User: What is this nanobody's target, and how does the starting design sit on it?

Target, a Moraxella VRR-NUC domain-containing protein: MKHQEDSEQMAIIKWAKWQKHGDGKLSDYLHHSPNGGKRHIATAKRFKAMGTLAGFPDLFLFIPKGGYHGLFVELKVKGGRTNDNQKTMIERLIKQGYMAVVCFGADDAIQAIKNYIGMGA

Starting nanobody: QVQLQESGGGLVQAGGSLRLSCAASGSTFSTSILGWYRQAPGKEREFVATIDSGGRTNYADSVKGRFTISRDNAKNTVYLQMNSLKPEDTAVYYCAVWDPYLTDPAHKSQYWGQGTQVTVSS

In silico complex, binder last:
Amino acid sequence: MKHQEDSEQMAIIKWAKWQKHGDGKLSDYLHHSPNGGKRHIATAKRFKAMGTLAGFPDLFLFIPKGGYHGLFVELKVKGGRTNDNQKTMIERLIKQGYMAVVCFGADDAIQAIKNYIGMGA
Amino acid sequence: QVQLQESGGGLVQAGGSLRLSCAASGSTFSTSILGWYRQAPGKEREFVATIDSGGRTNYADSVKGRFTISRDNAKNTVYLQMNSLKPEDTAVYYCAVWDPYLTDPAHKSQYWGQGTQVTVSS
């Protein structure tokens, strides 16, 4: 999940850098949340104490569309599964007026972003 | 695979009403966000209304107070009640399903119907 998931996410960002949005690029509005990776237990406790939320999605597109405030994407690779923390977080985000989706690989995520953008104003 | 079929469109005079229906096949309907969108000739598709799995609704400003979205999970159907129709409501109306968990084997986050024409004459 380490190198493969990172490679898929980098592909999404590379794609977004070529997509116009307003006067800039879509990548200017697509944020990576560094939620993951293997950590020593002490580092994980520090991040939680600093307010890091378990299950928070990997990517956030902060562009309002279709009455929603933005799109969150949880990125998975082959064999990845959505855990209870991730499901709870997705439900919370939707309840708060965001779109949220689990995607398998860069192609899924790119298509989800395109679909979200196509929802209109 | 999720398949969507709209019905209920037609020709109506301004001030009239129509009710659109969209029947869906698929096991994820009850957990999905459902929506109605429209596209007039020569224009981009625009948002009309959404309803989430908890029944919370959202509407475009241009239709608030005139249109009502609802869902019937037992029938896998989403509805759009359109009242006080205006000529500017003329468009092809599409229903859409947004699946946040990608439970379909095709891993699609969004599905669209074929559309139903609504024409409002003055």

Advisor: Numbering runs sequentially along each chain. The binder's CDR3 lies along the target's Met99–Phe104 strand and neighbouring helices, while CDR2 and the framework meet the target's Gly66–Tyr68 loop. All structures and binding outcomes here are computed, not measured.

User: Is predicted binding up, down or flat after binder replacements Asp99Leu, Leu102Ala and Asp104Glu?

Advisor: Sharply up, making this the best design so far. Ala102 gives up most of leucine's strand contact, and Glu104 makes no steady contact. Leu99 only grazes target Val101, but removing a charge beside that hydrophobic residue may help. No replacement can be credited individually.

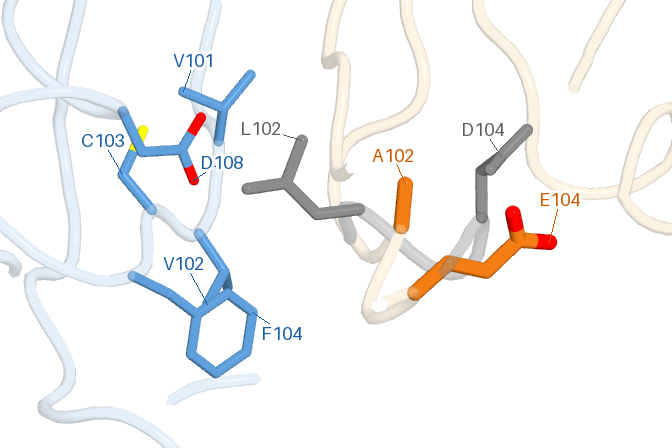
Leu102Ala and Asp104Glu near target Val102 and Phe104, with old side chains gray, new ones orange and target residues blue. Throughout, dashed lines are the polar contacts of just the one model drawn; the text follows the consensus of the predictions, so the two can differ.

User: Which way does the prediction move with Trp98Tyr, Pro100Phe and Gln110Trp added?

Advisor: Steeply downward. Binder Trp98 packs against target Met99, Val101, Asn115, Tyr116 and Met119, whereas the smaller tyrosine merely brushes Val101. Phe100 adds target Ile90, Trp110 trades target Asn115 for Gln111, and the binder shifts.

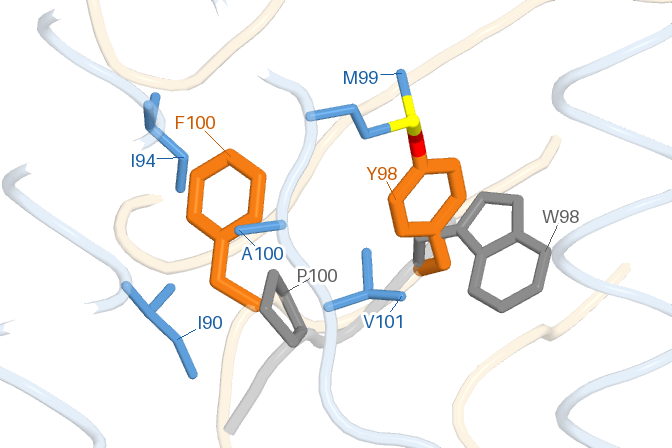
Trp98Tyr and Pro100Phe near target Ile94 and Val101, with the old binder laid onto the new pose.

User: Might Arg56Glu, Pro100Tyr and Gln110Asn bind more poorly than the best design so far?

Advisor: Yes, much poorer binding is expected. Glu56 loses arginine's hydrogen bond to the target's Lys95 backbone, and Tyr100 loses proline's backbone bond with target Val102. Asn110 hydrogen-bonds to target Asn115, apparently without compensating.

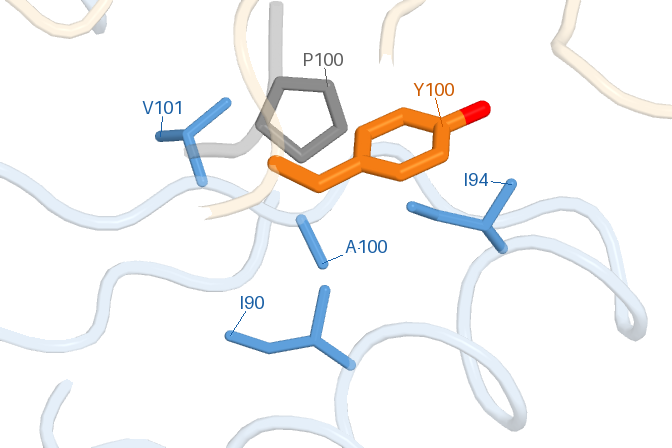
Pro100Tyr near target Ile90 and Ile94.

User: Does Asp52Met make a better or worse binder?

Advisor: A worse one, as modelled. In CDR2, methionine packs against target Ile94, which aspartate only skims, but binder Tyr101 loses a hydrogen bond to target Glu91. The added hydrophobic contact may not repay that disturbance.

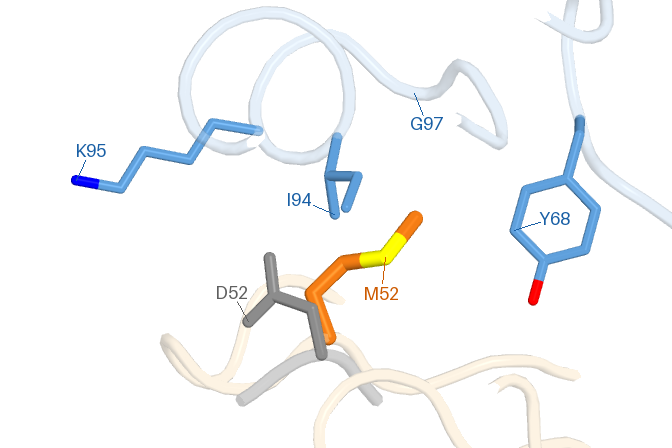
Asp52Met near target Ile94 and Lys95.

User: Would Arg56Ser, Pro100Phe and Ser109Ala strengthen the grip?

Advisor: No, the predicted grip weakens greatly. Phe100 reaches target Ile90 and Ala109 reaches target Cys103, but the binder shifts, and hydrogen bonds to the backbones of target Lys95 and Val102 disappear.

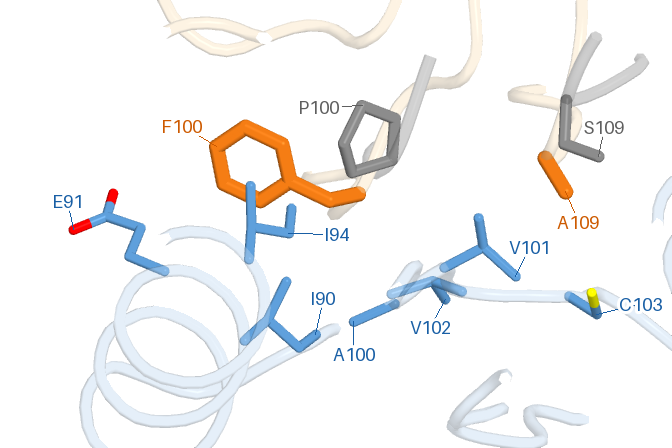
Pro100Phe and Ser109Ala near target Ile90, Val101 and Cys103.

User: Up, down or flat after Pro100Thr and Ala102Leu?

Advisor: Up in the prediction, and both carry forward. Thr100 keeps contact with target Ile94, though not the backbone bond to Val102. Restored Leu102 packs against target Arg81, Val102 and Phe104, and its backbone hydrogen-bonds to Thr82, plausibly anchoring the loop better than alanine. The pose shifts, and binder Thr50 regains a hydrogen bond to target Tyr68.

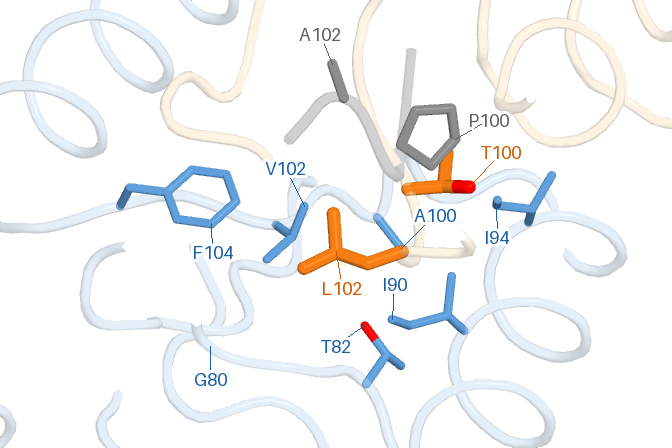
Pro100Thr and Ala102Leu near target Thr82, Ile94 and Phe104.

User: In which direction does Gln110Leu take that design?

Advisor: Upward: predicted binding improves, giving a new best design so far. Leucine keeps the packing against target Asn115 while surrendering glutamine's hydrogen bond. That bond may be worth little where water competes for it, while leucine buries nonpolar surface.

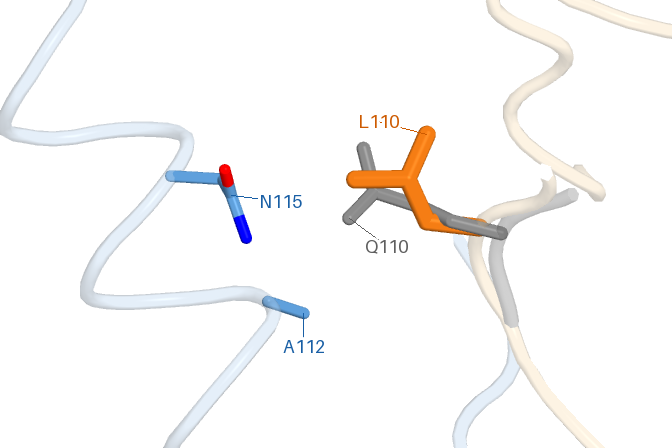
Gln110Leu beside target Ala112 and Asn115.

User: Should I expect poorer binding from Asp52Trp?

Advisor: Yes, far poorer in the model. Tryptophan adds target Lys95 to aspartate's Ile94 contact, but the binder moves and its Thr50 loses the bond to target Tyr68. Together with the methionine result, this suggests that bulk fits badly here.

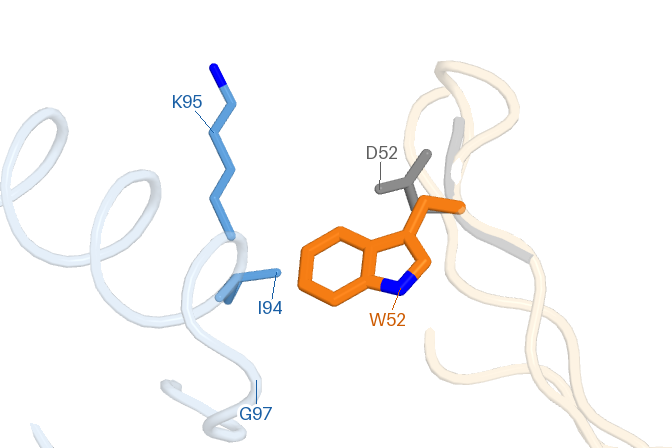
Asp52Trp near target Ile94 and Lys95, with the old binder laid onto the new pose.

User: Better or worse with Asn58Ser, Leu99Thr and Glu104Leu?

Advisor: Much worse, by prediction. Binder Asn58 lies against the target's Gly66–Tyr68 loop, which the shorter serine scarcely reaches. Thr99 loses Leu99's backbone bond with target Val102, Leu104 makes only glancing contact, and the pose changes.

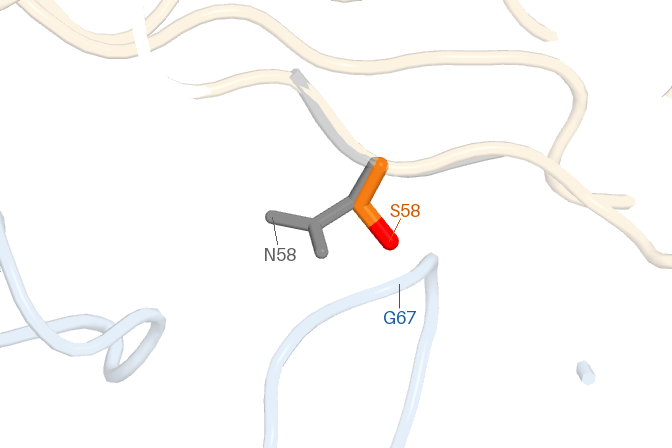
Asn58Ser beside target Gly67, with the old binder laid onto the new pose.

User: Would Trp98Ile tighten the hold?

Advisor: No, the computed hold loosens greatly. Isoleucine touches target Tyr68 and Met99 but abandons Val101, Ala112, Asn115 and Tyr116, and the binder shifts. This lone replacement suggests that hydrophobicity is not enough: the site needs tryptophan's broad ring to span strand and helix.

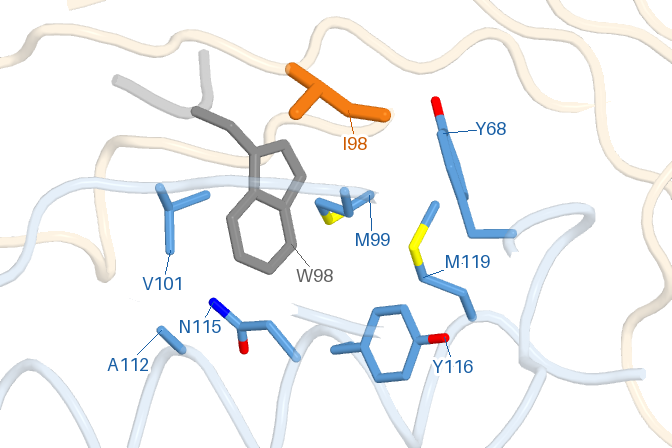
Trp98Ile near target Met99, Val101 and Tyr116.

User: Up, down or flat for Asp52Met, Thr100Leu and Ser109Asp?

Advisor: Far down in the prediction, with no reliable pose from which to read new contacts. Beforehand, binder Asp52 and Thr100 touch target Ile94, and Ser109 hydrogen-bonds to target Asp108. An aspartate there could repel Asp108, but that is conjecture.

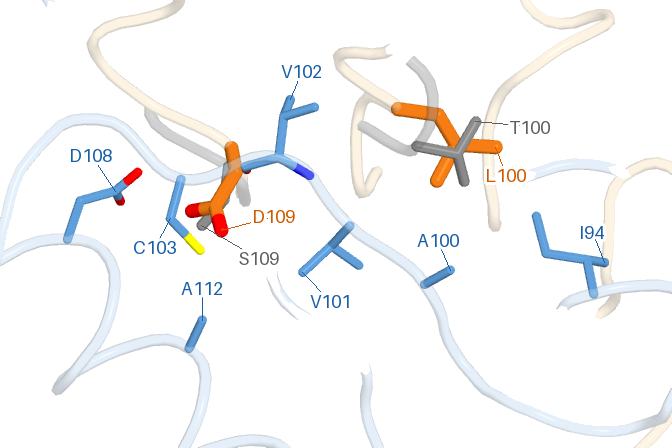
Ser109Asp and Thr100Leu near target Asp108 and Ile94, with the variant laid onto the earlier design's pose.

User: Which way does binding go with Ile33Val, Thr50Val and Leu102Ser?

Advisor: Predicted binding deteriorates markedly, and the pose shifts. In CDR1, Val33 keeps isoleucine's contacts and adds target Tyr68. However, Val50 lacks the hydroxyl that bonds to Tyr68, and Ser102 loses leucine's hold on target Thr82, Val102 and Phe104.

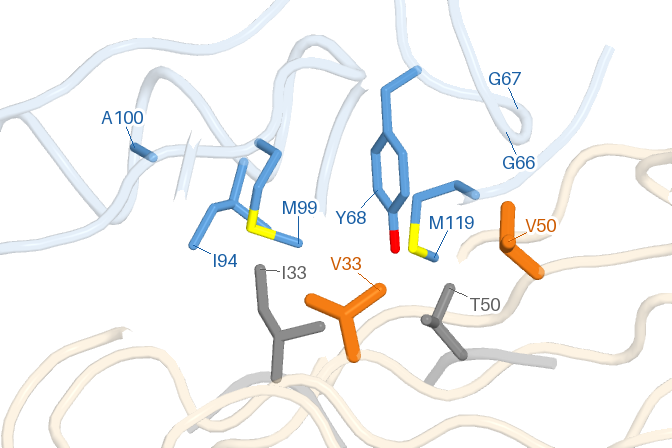
Ile33Val and Thr50Val near target Tyr68, Ile94 and Met99.

User: Might Thr100Ile with Thr103Val bind more poorly?

Advisor: Yes, much poorer binding is expected. Ile100 touches target Ile94 just as threonine does, and binder position 103 has no steady contact either way. Binder Phe47 leaves target Gly66, but the contacts hardly explain so large a drop.

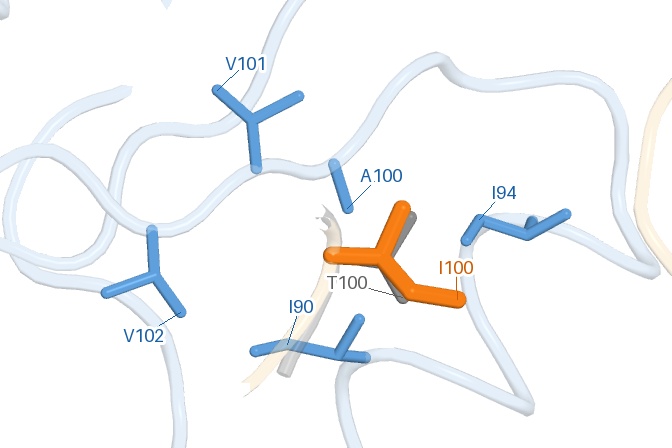
Thr100Ile near target Ile90 and Ile94.

User: Do Ser53Arg, Tyr101His and Leu110Phe give a better or worse binder?

Advisor: A far worse one, computationally. Arg53 gains a salt bridge with target Glu91, and Phe110 stays against target Asn115. But His101 retains only target Lys87, losing tyrosine's packing on Thr82, Ile90 and Glu91 and its hydrogen bond to Glu91. That seems the likeliest cost.

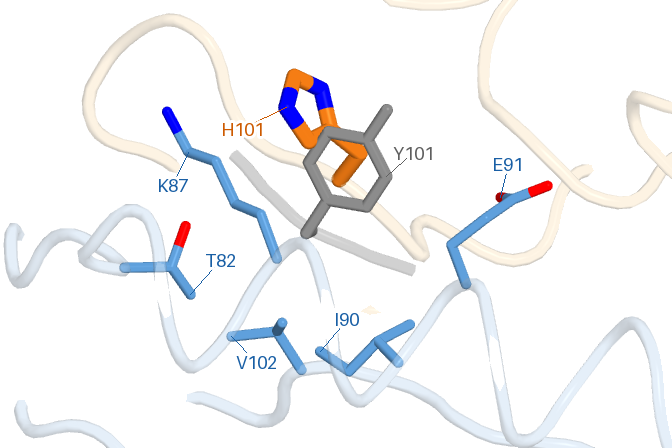
Tyr101His near target Lys87, Ile90 and Glu91.

User: Would Glu104Lys, Ala106Glu and Ser109Leu strengthen the grip?

Advisor: No, it is predicted to weaken sharply. Lys104 has no steady partner, and Glu106 loses alanine's contact with target Phe104. Leu109 trades serine's hydrogen bonding to target Asp108 and contact with Cys103 for packing on Val101. The pose shifts, breaking binder Leu99's backbone bond with target Val102.

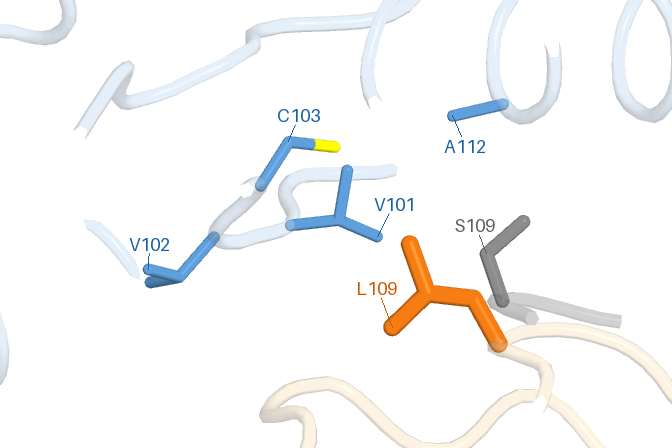
Ser109Leu near target Val101 and Cys103, with the old binder laid onto the new pose.

User: Which design is best overall?

Advisor: The one carrying Asp99Leu, Pro100Thr, Asp104Glu and Gln110Leu, with Leu102 restored. Its modelled interface is confident, and its predicted binding is far better than the starting design's.

Final sequence: QVQLQESGGGLVQAGGSLRLSCAASGSTFSTSILGWYRQAPGKEREFVATIDSGGRTNYADSVKGRFTISRDNAKNTVYLQMNSLKPEDTAVYYCAVWLTYLTEPAHKSLYWGQGTQVTVSS

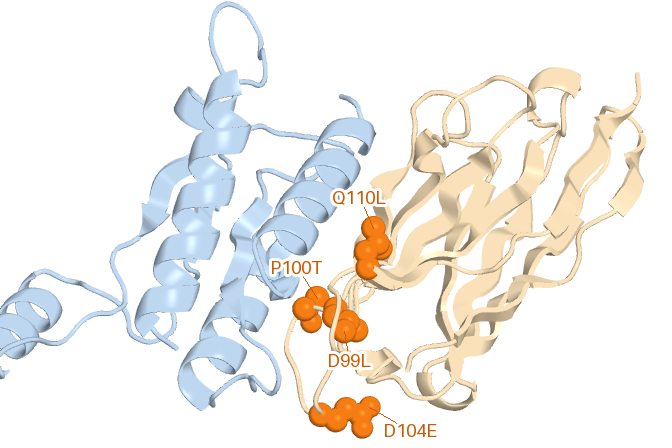
The final complex, with the target pale blue, the binder pale orange and side chains that differ from the start as orange spheres.

User: What does this target want from a binder?

Advisor: The predictions favor a largely hydrophobic CDR3 along the target's strand. Single replacements support the binder's broad Trp98 between strand and helix, Leu110 against target Asn115, and compact Asp52 beside target Ile94.

Evidence from combined replacements is less certain. It favors Leu99 with its backbone paired to target Val102, Thr100 against target Ile94, Tyr101 reaching target Glu91, and Leu102 and small Ala106 against target Phe104. It also favors short polar binder side chains: Ser109 at target Asp108, and Thr50 and Asn58 at the Tyr68 loop.

The predictions argue against shrinking Trp98, enlarging position 52 or putting bulky hydrophobic residues at 100. New contacts at those binder positions repeatedly come with losses elsewhere in the interface.